# Fitting a helical minibinder to a cytochrome c7-like domain

How can a binder cover greasy side chains when charged ones lie right beside them? This site on a cytochrome c7-like domain-containing protein from an Acidobacteriota bacterium poses that problem, mixing isoleucine, phenylalanine and valine with lysine, arginine and glutamate. All structures here are computer models, and all binding outcomes are predictions drawn from them.

The target: MHLPQAWTFAPLCISLAGLLFAQACARRDVAQPIAFPHRVHAEKKIRCTFCHAGAERNSQATLPSVTLCMSCHSVVKADAPEIVKVKSYLDSKTEIPWRRIYRLDPEAEVFFNHHRHAAAAVPCATCHGDVASRDVLVREVNLEMGFCVRCHRAAQAKFRDARLASDCATCHR

The starting 76-residue binder: QRRLRNARRREDYERMREIMYEDYIEKKRKFRRLIKENKDNEELVELLREALRKTKRKFWRAIGRFDEDMEALLEQ

Predicted starting complex, target first:
């Protein structure tokens, strides 16, 4: 009789299909439209401010354009599946719809200036965590008011007037 | 401020150019290995040589555009 054949295949097929489906769902639930590994770019010694150019000049750090990505990737790994996706954004003249990982609560009414912190030589990792080692970004630092105040208080000698370091109006405008 | 900003931008562009060149050199070495490994297959060798020549042209065109973009940025 054919008992072993039908019995053994049915449990295995169900278990394998369930495992593959669960893995596919988890990968499909990736937060970003492009799988961008900061680690690989940091290992190539690409500066944060090459991609995030606004960090040295503006209140916002800004995100890199697809044109910047393709300035190198037109030849480097140009056939890789993720780079083909980046090229599709360039060809359609649209930007990658990145999901923001680090943002301040807009209801906190905090005026933050990257330029000022870059000029003070504050390392990016102080606020953003060890981004240079990440293949997938996670929010590693809780940027609540206490975080800012602790650092400002410790650095109050760098302010024009030390009392400004933790004055409410310094941040809340 | 402008002179320092442009020096950092130029350094970043030079680093990008080095990365592109290293990638090209690795591709060139791969094609040379494939040609050597298949030396008795004349049709495949000719296809590989044409692919290498196209890779070389694509690379040097990309470098040219990259250098033009850098000069345009530095003039802002």

Each round makes replacements in the working design, the best binder so far, and is compared with it.

## The loop around target Arg47

How should Asp12Gln rank against the working design? Prediction: below it. Binder Asp12, on helix 1, packs against target Arg47 and Phe50 and forms a salt bridge with the arginine. Neutral glutamine cannot pair charges, which may explain why the variant finds no reliable pose.

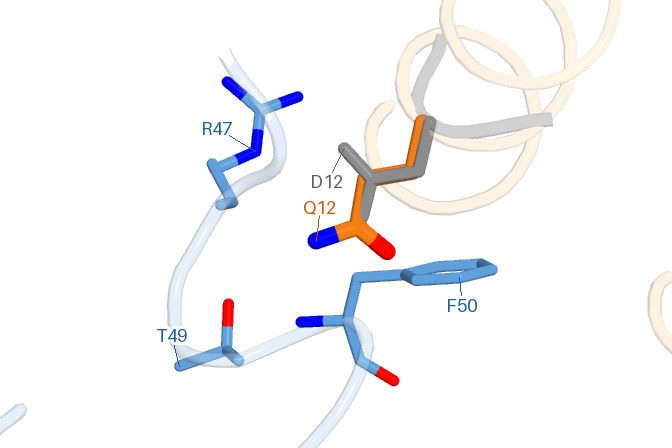
Asp12Gln beside target Arg47, Thr49 and Phe50, with the old side chain gray, the new one orange and target residues blue. These views use one predicted model apiece and draw its polar contacts as dashes; the text follows the consensus of the predictions, so the two can differ.

Does Glu11Gln + Ile19His weaken or strengthen the association? Prediction: it weakens it. On helix 1, Glu11 also pairs with target Arg47, while Ile19 rests on target Lys44 and Ile46. The binder's placement becomes uncertain, and either the lost charge or the more polar ring could be responsible.

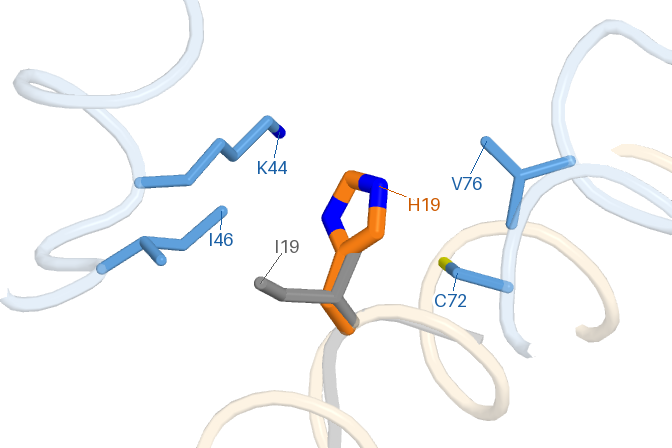
Ile19His near target Lys44, Ile46, Cys72 and Val76.

## Target Val75, Lys44 and Phe50

Does the binder hold the target better with Ala62Glu? Prediction: no, worse. Ala62, on helix 2, lies against target Val75. Glutamate brings bulk and charge to a nonpolar contact, a likely reason that no convincing complex emerges.

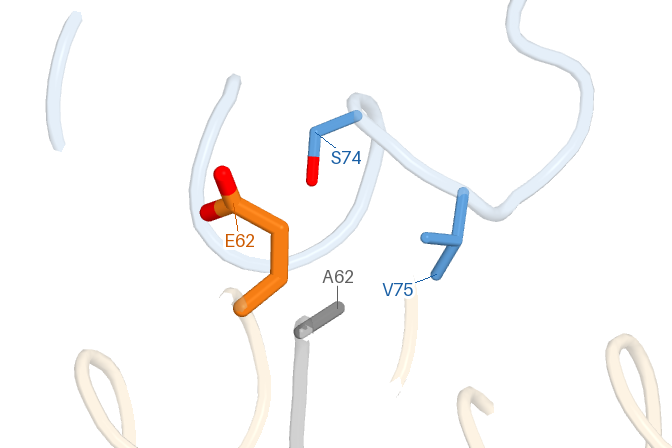
Ala62Glu beside target Ser74 and Val75.

Is Arg15Asp a stronger or weaker binder? Prediction: weaker. From helix 1, Arg15 hydrogen-bonds to the backbone of target Lys44. An acid might seem suited to nearby lysines, but short aspartate cannot donate a bond as arginine does, and the model settles on no clear arrangement.

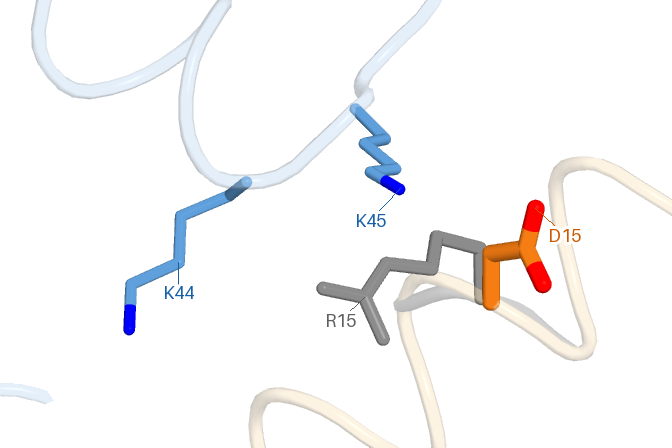
Arg15Asp near target Lys44 and Lys45.

Where should Arg9Tyr + Tyr13Lys rank? Prediction: below the working design. On helix 1, Arg9 sits near the like charge of target Arg57, and Tyr13 packs on target Phe50. Losing the aromatic contact may outweigh any relief from repulsion, but the docking is uncertain and the two effects cannot be separated.

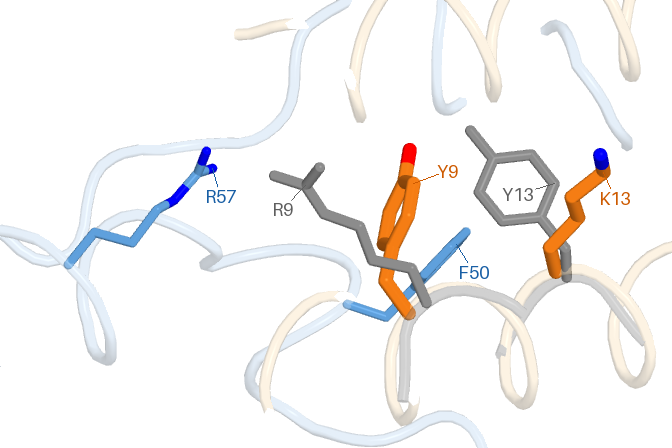
Arg9Tyr + Tyr13Lys with target Phe50 and Arg57.

Does Asp12Gly + Phe66Leu loosen or tighten the association? Prediction: it loosens it. Glycine gives up the salt bridge to target Arg47 and tends to destabilize helices. Leucine replaces the helix 2 ring that touches target Ser71. Either could account for the lack of a dependable pose, though the first round already suggests that Asp12 matters.

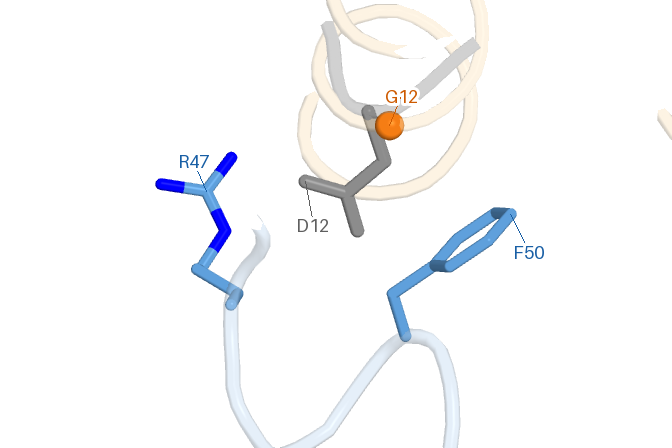
Asp12Gly beside target Arg47 and Phe50.

## Around target Ile46 and Cys72

Is binding better with Ile19Ala + Ala62Ile? Prediction: no, worse. The binder offers less side chain to target Lys44 and Ile46, and more to target Val75. A gap at one spot or crowding at the other is plausible, but no well-defined complex is available to distinguish them.

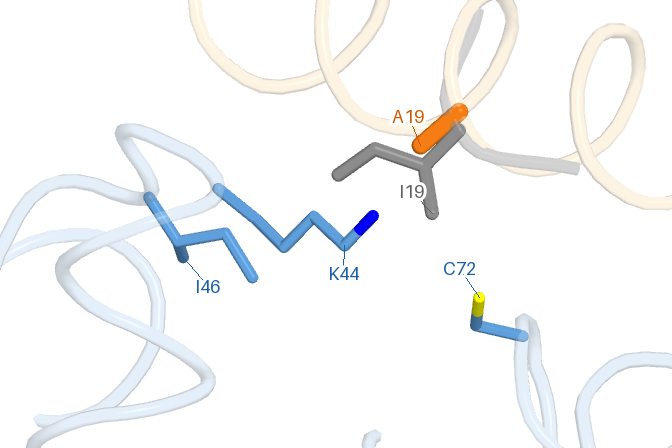
Ile19Ala near target Lys44, Ile46 and Cys72.

Does Met20Tyr make a stronger or weaker binder? Prediction: weaker. Met20, on helix 1, lies against target Cys72. A flexible chain may fit there more easily than a broad, rigid ring, and the tyrosine variant cannot be placed with confidence.

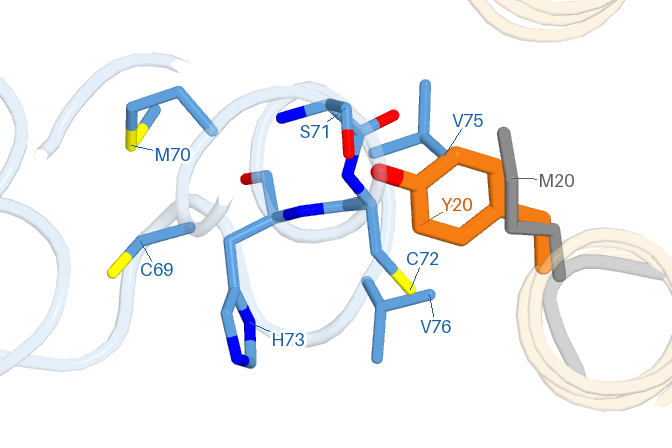
Met20Tyr beside target residues including Ser71, Cys72, His73 and Val76.

How should Met16Ile rank against the working design? Prediction: above it. Met16, on helix 1, packs on target Ile46 and Phe50. Isoleucine keeps both and adds target Cys72, suggesting that a compact, branched side chain suits this hydrophobic patch.

Elsewhere, binder Arg8 gains a backbone hydrogen bond with target Arg47, and binder Arg5 approaches the like charge of target Arg57. The working design now carries Ile16.

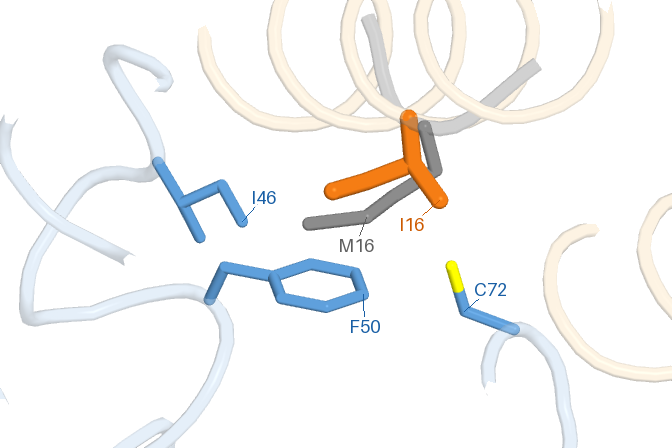
Met16Ile among target Ile46, Phe50 and Cys72.

## Target Glu56 and the Phe50 patch

Does Arg8Leu + Arg15Val weaken or strengthen the association? Prediction: it weakens it greatly. Arg8, on helix 1, forms a salt bridge with target Glu56 and lies against target Arg47, despite their shared charge. Nonpolar side chains can supply neither that bridge nor Arg15's bond to the target Lys44 backbone. No trustworthy pose remains, and either replacement could be the cause.

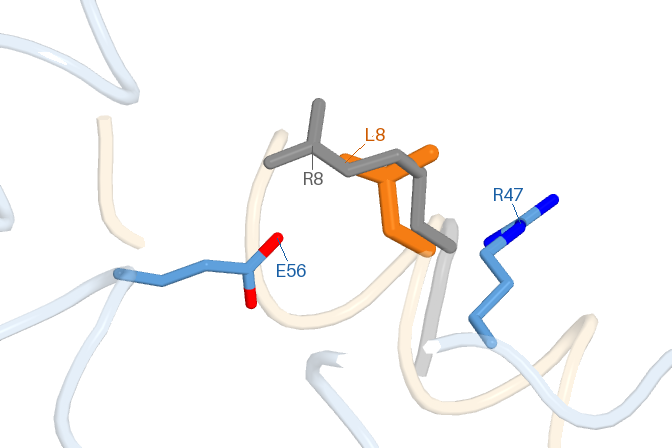
Arg8Leu near target Arg47 and Glu56.

Does the binder do better with Ile16Leu + Ala62Phe? Prediction: no, far worse. Leucine shifts the branch point of the side chain facing target Ile46, Phe50 and Cys72, while phenylalanine puts a large ring by target Val75. The binder loses its defined position. Crowding at 62 would fit the earlier rounds, but leucine may also contribute.

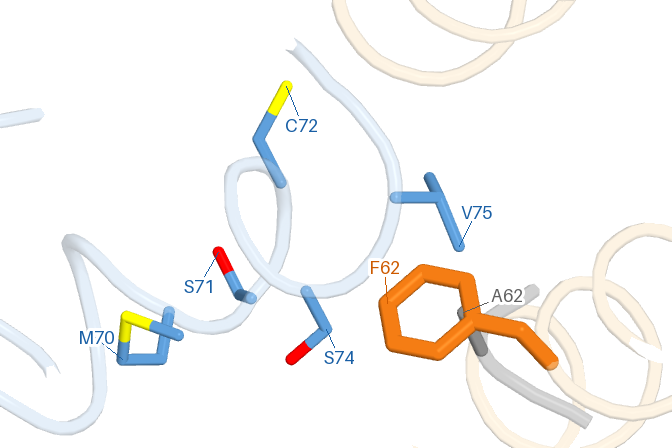
Ala62Phe beside target residues including Ser71, Ser74 and Val75.

Is Arg8Leu alone a stronger or weaker binder? Prediction: much weaker. Even with binder Arg15 intact, no reliable complex forms. The salt bridge to target Glu56 appears to be worth more than any repulsion from target Arg47 costs.

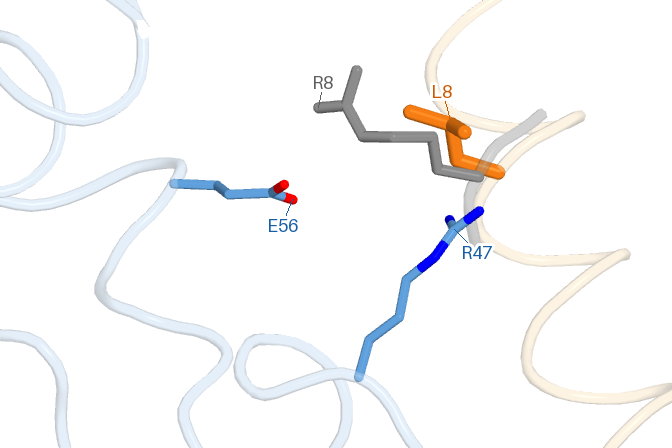
Arg8Leu with target Arg47 and Glu56.

Where should Ile16Val rank? Prediction: above the working design. Valine is one carbon smaller yet still touches target Ile46, Phe50 and Cys72. Binder Asp12 gains a hydrogen bond to target Thr49, and binder Phe66 now packs on target Phe50. The smaller side chain may let its neighbors settle closer, and Val16 is carried forward.

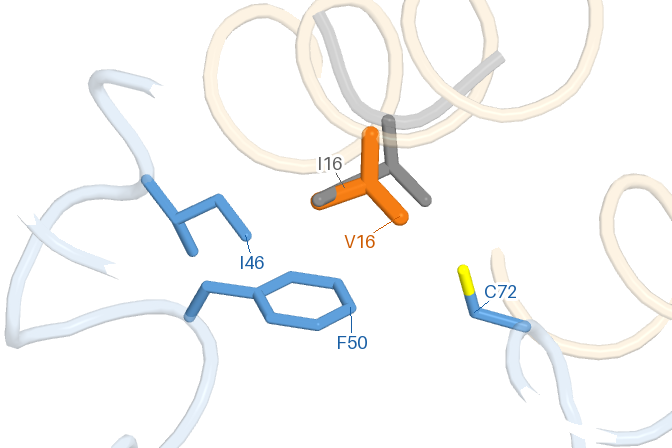
Ile16Val among target Ile46, Phe50 and Cys72.

With Val16 in place, does Arg8Leu weaken or strengthen the association? Prediction: it weakens it sharply. Here Arg8 both packs and pairs with target Glu56, and keeps its backbone bond with target Arg47. Leucine again leaves the pose unresolved, so the repacking around Val16 apparently cannot compensate.

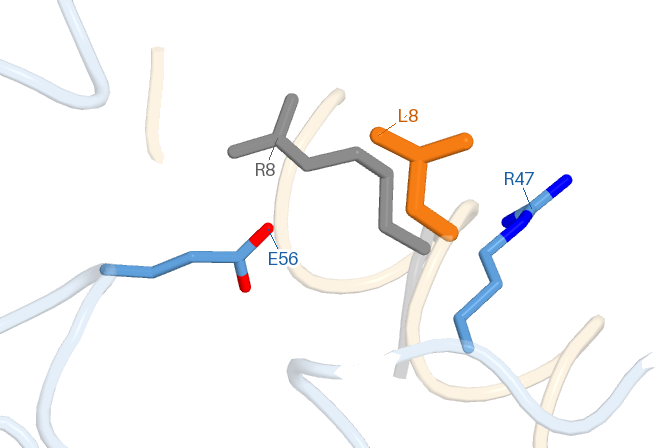
Arg8Leu beside target Arg47 and Glu56.

## Along binder helix 2

Is binding better with Leu47Gln + Lys54Asn? Prediction: yes, better. Neither helix 2 position touches the target consistently, before or after, so contacts do not explain the gain, and neither replacement can be credited alone. Both join the working design.

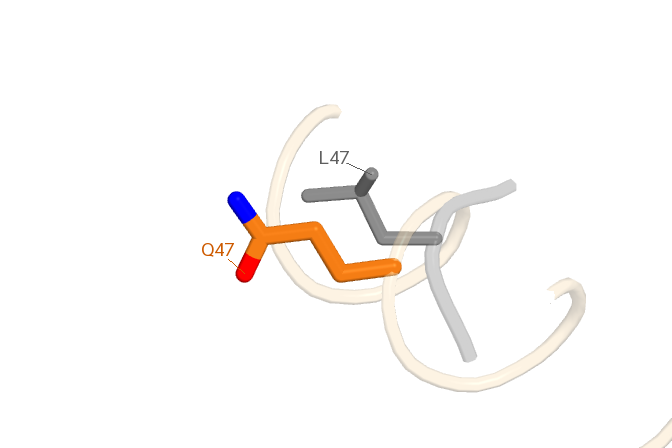
Leu47Gln on the binder, with no target residue close enough to draw.

## What this target wants

The best design overall carries Met16Val + Leu47Gln + Lys54Asn. It is predicted to bind far better than the starting binder, through a confidently modeled interface.

Its sequence: QRRLRNARRREDYERVREIMYEDYIEKKRKFRRLIKENKDNEELVEQLREALRNTKRKFWRAIGRFDEDMEALLEQ

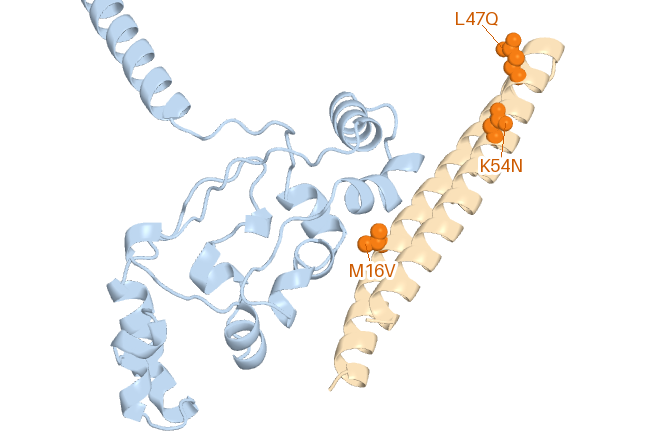
The final complex, with the target pale blue, the binder pale orange and side chains that differ from the start as orange spheres.

The predictions favor a compact hydrophobic side chain at binder position 16, against target Ile46, Phe50 and Cys72, with valine ahead of isoleucine and isoleucine ahead of methionine. Beside it, they favor Met20 over tyrosine at target Cys72, and small, nonpolar Ala62 at target Val75.

Around this core they favor specific polar partners: Arg8 for target Glu56, acidic Asp12 for target Arg47 and Thr49, and Arg15 for the target Lys44 backbone. Binder Tyr13, Ile19 and Phe66 add packing, though they are replaced only in pairs, so their individual worth is uncertain. Binder Asp23 and Lys27 meet target Val76 and Val75 but go untested.

The models argue against removing the charge at binder positions 8 or 12, reversing it at 15, or placing a broad ring at 20 or an acid at 62. Further bulk at 62 also looks unpromising, although that evidence comes only from paired replacements.